Q: What surface does this 91-residue minibinder cover on its target, redox-active disulfide protein 2 from Streptococcus?

Target sequence: MTSEKKSCRCKGNCCSKSKKQVTIISDHCFKILGTGDAECKALVTNLLEACKALQLLVSIAYVREAETIVLYGNPASPALLLDDELVSSGQVLSVEEIKEIILVNV

Starting binder: GKSSASEAFEAVLQKLIKNLRKKVPIEIVIEFQMIFFDLADKEKDPIEVLRAVKAKFEERKEESDDSDSDDIEIIIEILDEAIEELEEEES

A model of the two together, with the target as the first chain:
């Protein structure tokens, strides 16, 4: 089975120094609300992988206090906020889903 | 009201990231965040999380030889400043 070639596939022979990172620094802040269980950890890991893939540095805060979580509306854990707006609750978003959220909102 | 301890910790973390991004490559800042949140999973006290992160980077410094050693030392210095600031807020 031959490898297929699409229009400008097969190379990056242009060598545009794509391995260099371009850090994009954002004023946006993500908050993870939860108890720090395995699902919360997975969500944080996926968020950081998405940011790494986009070469984007955002502020990330981990909110674990039940009293504070109640002030945000007590969403199902784990919850993800972007600039205090709930974008997910009760699920662990994939890296791709988080990348979509970033590209739309950041 | 919000808990003042949680707000102080968030402020210190954001300051840490702002300082780190100016002095070390973004890959290292992202690794710092990954280690930070991995250890925050295990510990609820913000100061103890920062001490655990510092210990991780001290361990990594012993294993590193040259170019990474400078970046790791910068991280440790910034962590020490953050820990001192948090201890001041709590005293």
């Amino acid at each position: 089975m031959t490898s297929e070639k699409k229009s400008c596939r097969c190379k990056g022979n242009c060598c545009s120094k794509s391995k260099k990172q371009v850090t994009i620094i954002s004023d946006h802040c993500f908050k993870i609300l939860g108890t720090g269980d395995a699902e919360c950890k997975a969500l944080v890991t996926n968020l950081l992988e998405a940011c790494k893939a986009l070469q984007l540095l955002v502020s990330i805060a981990y909110v674990r206090e039940a009293e504070t979580i109640v002030l945000y509306g007590n969403p199902a854990s784990p919850a993800l906020l972007l600039d205090d707006e709930l974008v997910s609750s009760g699920q662990v978003l994939s890296v791709e889903e988080i990348k979509e959220i970033i590209l739309v909102n950041v | 009201g919000k808990s003042s301890a949680s707000e102080a910790f968030e402020a210190v973390l954001q300051k840490l990231i702002k300082n780190l991004r100016k002095k070390v490559p973004i890959e290292i800042v992202i690794e710092f965040q990954m280690i930070f949140f991995d250890l925050a999973d295990k510990e609820k006290d913000p100061i103890e999380v920062l001490r655990a992160v510092k210990a991780k980077f001290e361990e990594r410094k012993e294993e590193s030889d040259d170019s990474d050693s400078d970046d790791i030392e910068i991280i440790i210095e910034i962590l020490d400043e953050a820990i001192e600031e948090l201890e001041e807020e709590e005293s």

A: It covers a helix and the neighbouring strands and loops. The target's V44, L48, L57, I60 and Y62 offer hydrophobic surface, accompanied by its charged K41, E49, K52 and R64. The binder's second helix makes most of the contacts, helped by the first. All structures and binding outcomes here are computed predictions, not measurements.

Q: With the starting binder as the template, what is the net effect of the substitution M34E?

A: A predicted loss in binding. M34, on helix 2, rests against target L48 and E49, whereas the mutant has no reliable bound pose. Glutamate probably suits the leucine poorly and repels target E49.

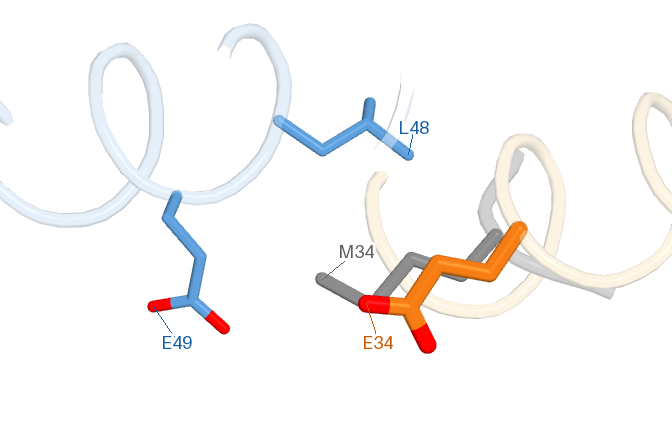
M34E near target L48 and E49, with the old side chain gray, the new one orange and target residues blue. These views use one predicted model apiece and draw its polar contacts as dashes; the text goes by what most predictions agree on, which may be fewer bonds.

Q: Is R21M/I30R/K44E likely to make the binder stickier?

A: No, it is predicted to be less sticky. In the template, R21 lies against target I25 and L57, I30 against target K52, and K44 against target R64. The mutant cannot be placed with confidence. Arginine beside target K52 may be repelled, but no substitution is isolated.

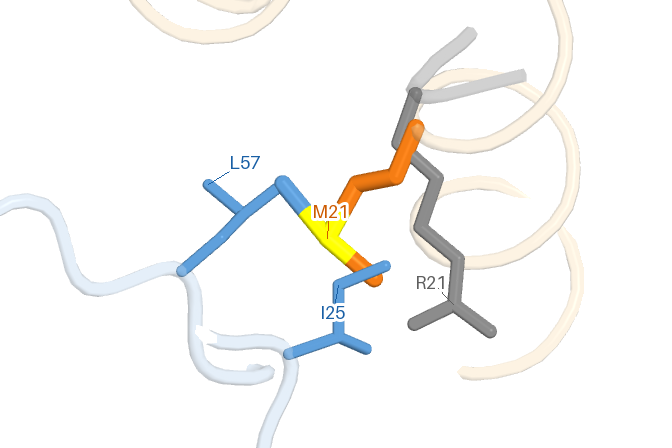
R21M with target I25 and L57.

Q: Would I26W/F37K/E43D bind better or worse than the template?

A: Far worse, by prediction, with no dependable pose. I26 normally meets target T23, Q55 and L57, F37 covers target V44, I60 and Y62, and the E43 backbone hydrogen-bonds to target R64. A charge on F37's hydrophobic patch and a bulky tryptophan at 26 are both plausible causes.

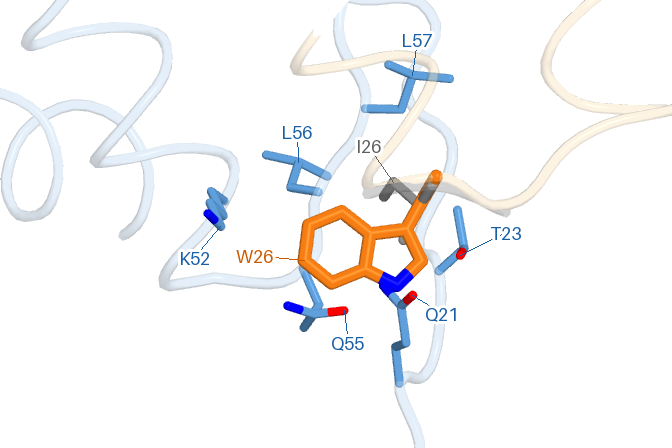
I26W laid onto the template's pose, with target T23, Q55 and L57.

Q: What does E27K/Q33N/A40L do to binding overall?

A: It brings a predicted loss. E27 has no steady partner, Q33 leans on target L48, and the A40 backbone hydrogen-bonds to target R64. The mutant's placement is uncertain. Asparagine may be too short to reach that leucine, though the other substitutions could matter too.

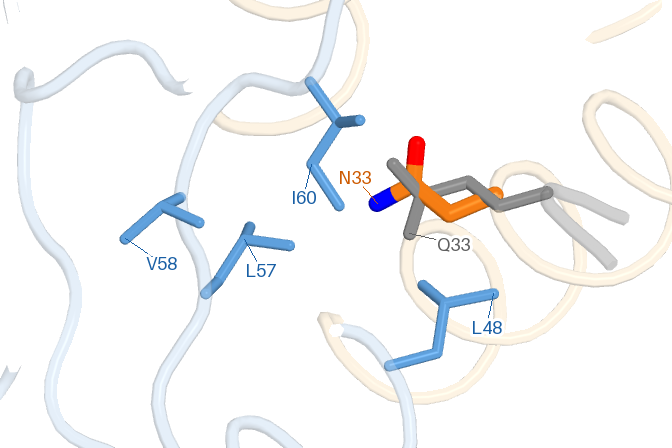
Q33N with target L48, L57, V58 and I60.

Q: Should V29I make the binder stickier?

A: Yes, it is predicted to be stickier, and it becomes the template. Both side chains touch target L57 from helix 2, and isoleucine's extra carbon may fill the space better. Binder E27 also gains a hydrogen bond to target Q55.

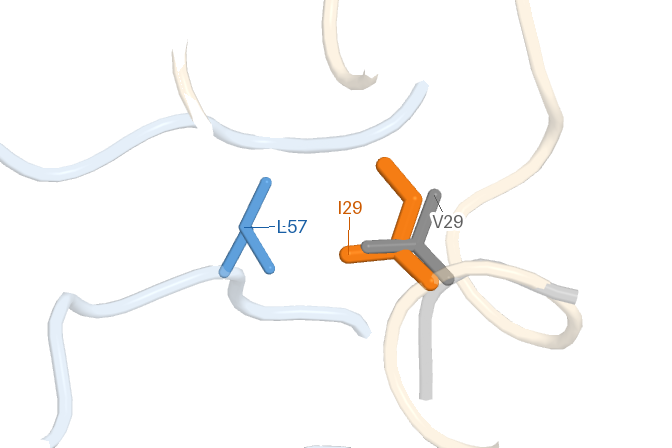
V29I with target L57.

Q: Does I26L bind better or worse than this template?

A: Better, as modelled, so it is carried forward. Leucine keeps the contacts with target T23, Q55 and L57, though here it misses target L56. The E27 hydrogen bond goes, as does I30's contact with target C51, so the contacts do not explain the gain.

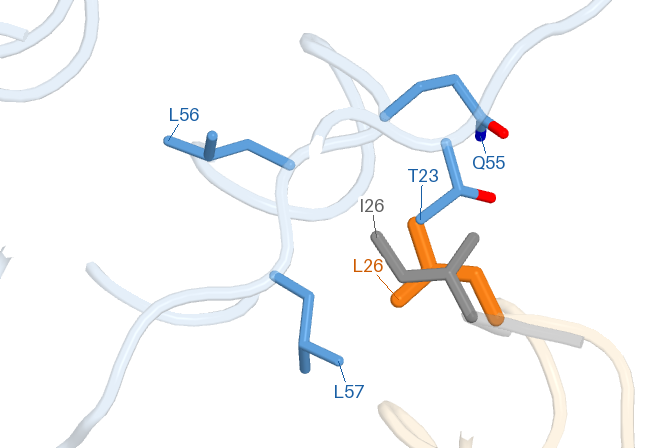
I26L with target T23, Q55, L56 and L57.

Q: What is the net effect of M34K?

A: A large predicted loss in binding. Methionine's packing against target L48 and E49 gives way to an uncertain pose. Lysine could in principle pair with that glutamate, but in this template it apparently cannot make up for the lost hydrophobic contact.

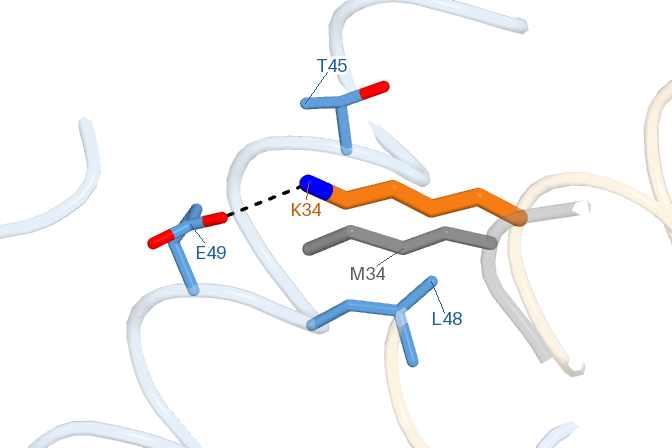
M34K with target T45, L48 and E49.

Q: Is the D41N mutant likely to be stickier?

A: No, predicted binding is about the same, and the template keeps D41. Aspartate touches target K41. Asparagine also reaches target G36 and Y62, hydrogen-bonds to that tyrosine, and bonds through its backbone to target R64. Added contacts need not mean stronger predicted binding.

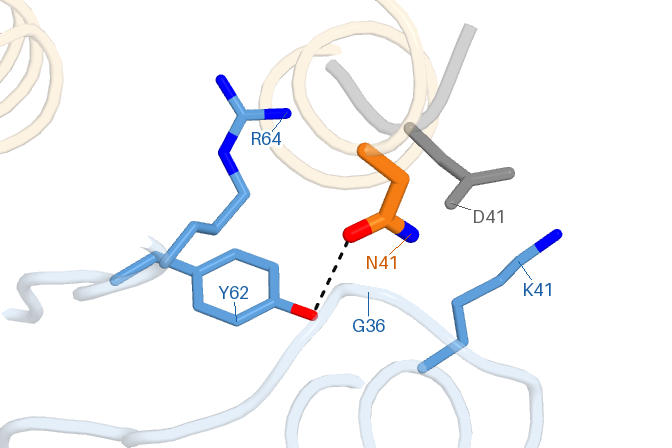
D41N with target G36, K41, Y62 and R64.

Q: Would Q33I fare better or worse?

A: Worse, in the prediction. Isoleucine still meets target L48, and M34 picks up target T45, but binder S6 loses its hydrogen bonds to target Y62, R64 and E65. The branched side chain may seat helix 2 differently, at the expense of the start of helix 1.

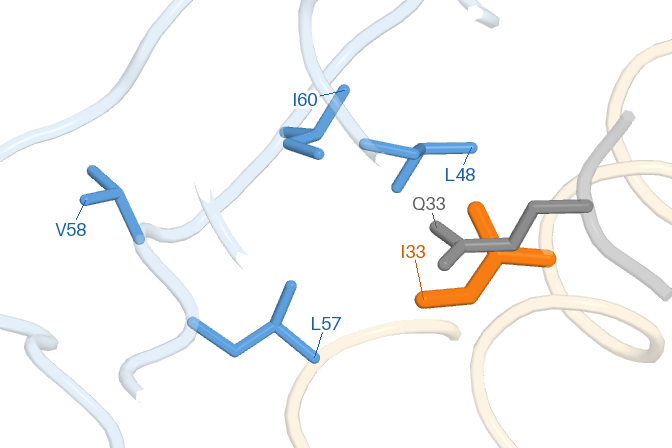
Q33I with target L48, L57, V58 and I60.

Q: How does binding change on balance with S4T/A5I/Q14K?

A: A net gain is predicted, and all three join the template. As before, residue 4 touches target E65, the backbone of residue 5 hydrogen-bonds to it, and residue 14 only grazes target S59. D41 gains contact with target G36 while S6 loses target V63. None of this clearly explains the gain or singles out a substitution.

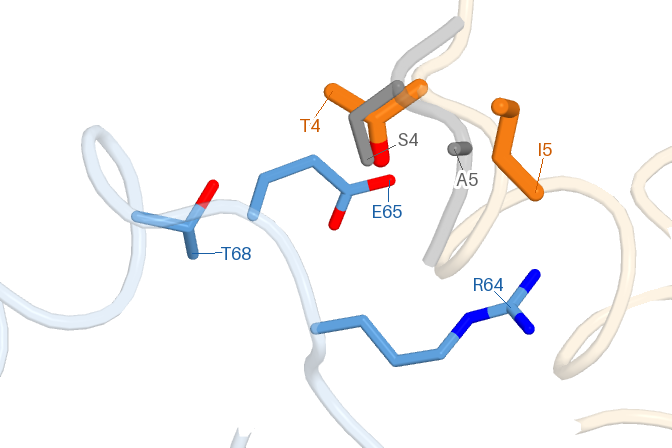
S4T and A5I with target R64, E65 and T68.

Q: Is I5N/I30V/D68H likely to stick more tightly?

A: No, it is expected to be far less sticky, and no convincing pose emerges. In the template, the I5 backbone bonds to target E65, I30 sits against target L48 and K52, and D68, on helix 4, has no steady target contact. Valine may leave a gap at 30, but its share is unknown.

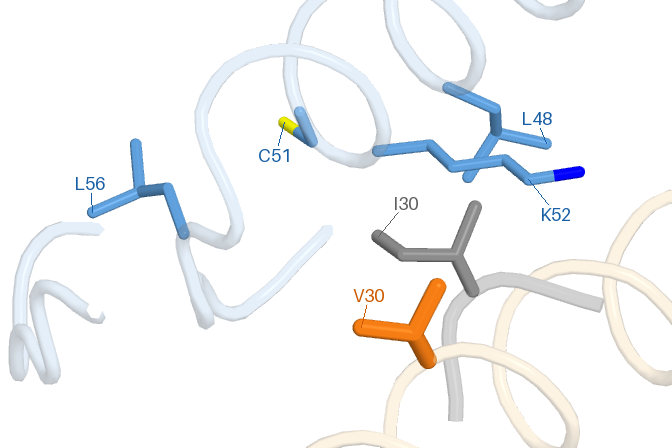
I30V with target L48, C51, K52 and L56.

Q: Would E27D/M34K/A40Q bind better or worse than the template?

A: Better, by prediction, and it becomes the template. Residue 27 still just brushes target K52. K34 retains methionine's contact with target L48 and forms a salt bridge with target E49. Where the A40 backbone bonds to target R64, Q40 instead lies against target Y62 and hydrogen-bonds to its backbone. D41 also engages that tyrosine, and F37 reaches target L48.

Since M34K alone is strongly disfavored in an earlier template, lysine seems to depend on its surroundings. The accompanying substitutions, or those adopted in between, may help seat it.

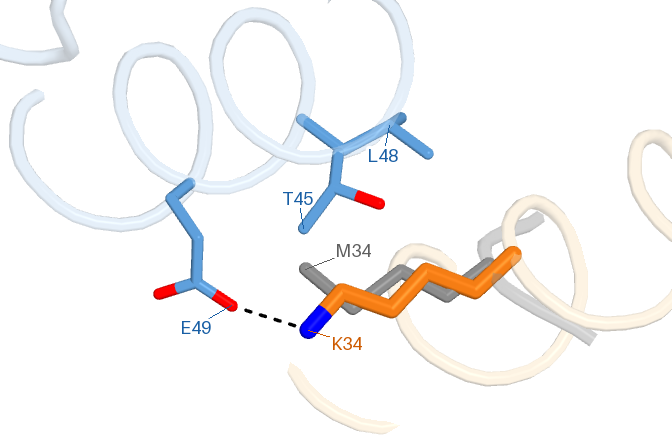
M34K with target T45, L48 and E49.

Q: What net effect does L13I have?

A: A large loss in predicted binding. L13 only skims target I60, and isoleucine has no steady contact, yet the binder shifts. F9 meets target I60 and Y62, and L20 meets target I25, while hydrogen bonds from I5 and S6 to the target's R64–E65 loop disappear. Branching close to the backbone may disturb how helix 1 sits.

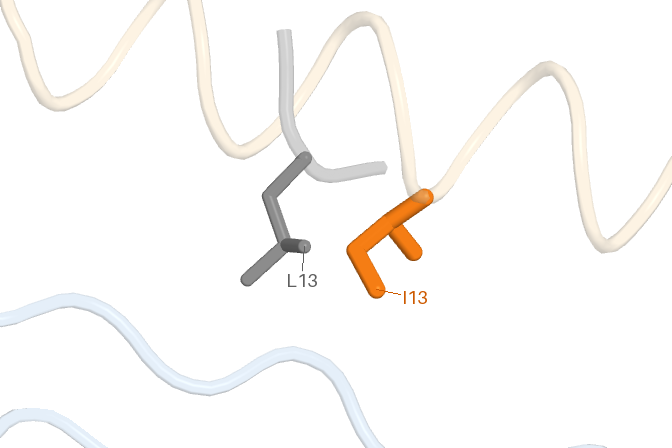
L13I with the old binder laid onto the new pose and no target residue close enough to draw.

Q: Does I17V make the binder stickier?

A: No, it is modelled as far less sticky. I17 presses on target L57 from helix 1, and with valine there is no trustworthy pose. Only one carbon is removed, suggesting that this contact needs isoleucine's reach.

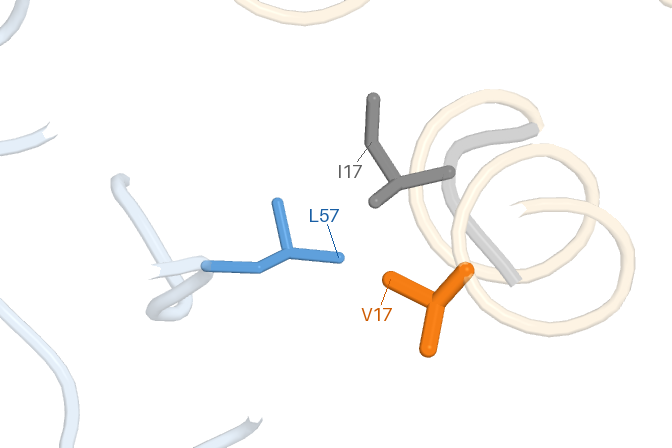
I17V laid onto the template's pose, with target L57.

Q: Is K14M/Q33G/F37H better or worse than the template?

A: Far worse in predicted binding, with its placement unresolved. K14 hardly meets target S59, but Q33 contacts target L48, and F37 spans target V44, L48, I60 and Y62. Glycine removes a side chain and can weaken a helix, while histidine is smaller and more polar than phenylalanine. Either could contribute.

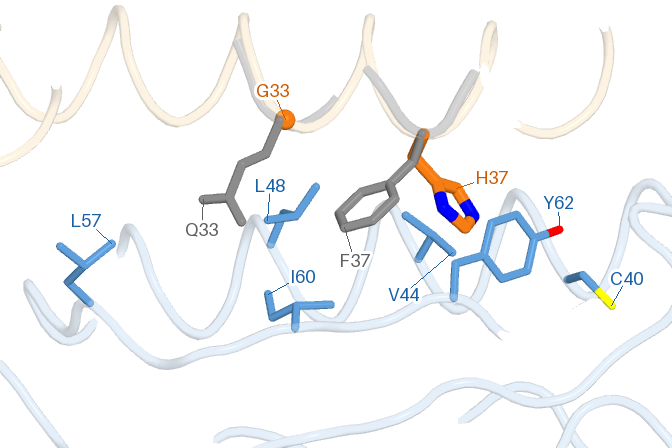
F37H and Q33G laid onto the template's pose, with target V44, L48, I60 and Y62.

Q: What is the net result of L26F?

A: A large predicted loss. Phenylalanine keeps target Q55, L56 and L57 but trades target T23 for K52, and the binder moves. E10 now touches target C29 and forms a salt bridge with target K31, but nears the like-charged target D84. I5 and S6 lose hydrogen bonds to the target's R64–E65 loop. The ring may be too bulky for the original seating.

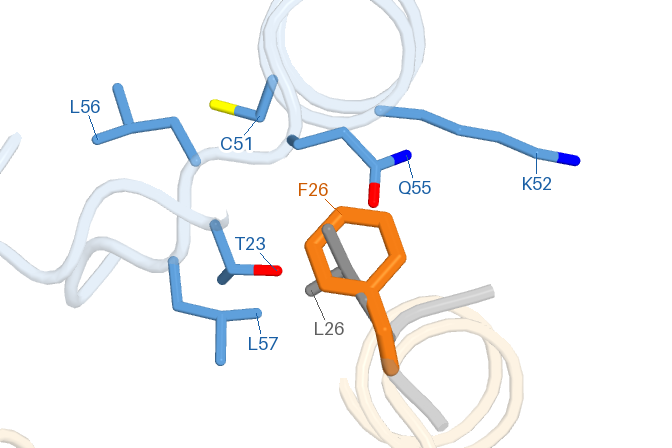
L26F with target T23, K52, Q55, L56 and L57.

Q: Is L26Y likely to be stickier?

A: No, it is predicted to be far less sticky. Leucine fits against target T23, Q55, L56 and L57, while tyrosine yields no reliable pose. Together with phenylalanine and the tryptophan-containing mutant, this suggests that aromatic rings fit poorly here.

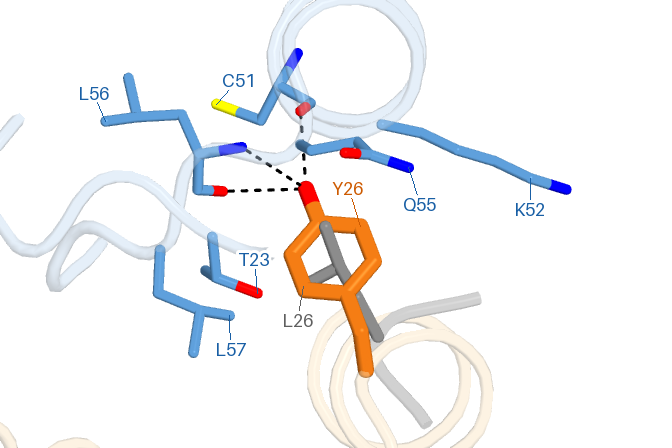
L26Y with target T23, Q55, L56 and L57.

Q: Which design is best overall?

A: The template carrying S4T/A5I/Q14K/I26L/E27D/V29I/M34K/A40Q. It has a confidently modelled interface and is predicted to bind far better than the starting binder.

Its sequence: GKSTISEAFEAVLKKLIKNLRKKVPLDIIIEFQKIFFDLQDKEKDPIEVLRAVKAKFEERKEESDDSDSDDIEIIIEILDEAIEELEEEES

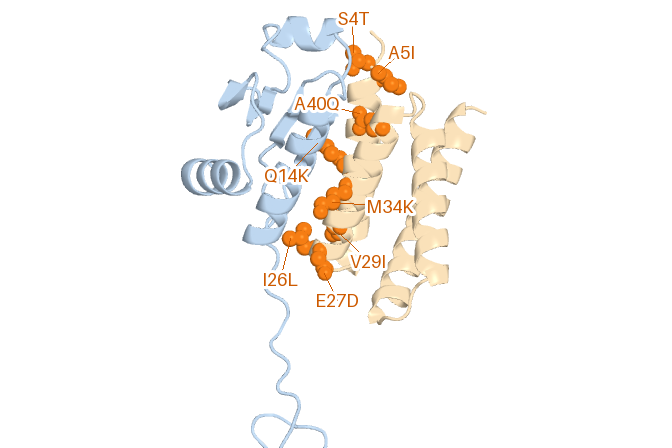
The whole final complex, with the target pale blue, the binder pale orange and side chains that differ from the start as orange spheres.

Q: What does this target want from a binder?

A: The predictions favor closely sized aliphatic side chains around target L57: isoleucine at binder positions 17 and 29 and leucine at 26, with R21 alongside. Around target L48 they favor keeping I30, Q33 and F37, whose ring also covers target V44, I60 and Y62.

Polar contacts complete the favored interface. Binder I5 and S6 hold the target's R64–E65 loop, and Q40 and D41 hydrogen-bond to target Y62. Salt bridges join D38 to target K41, and D41 to target K41 and R64, although asparagine at 41 does about as well in an earlier template. K34 pairs with target E49, but is favored only in combination with other substitutions.

The predictions argue against aromatic rings at binder position 26, valine at 17, isoleucine at 13 or 33, and glutamate at 34. Polar replacements for F37 also look unfavorable, though that evidence comes only from combined substitutions.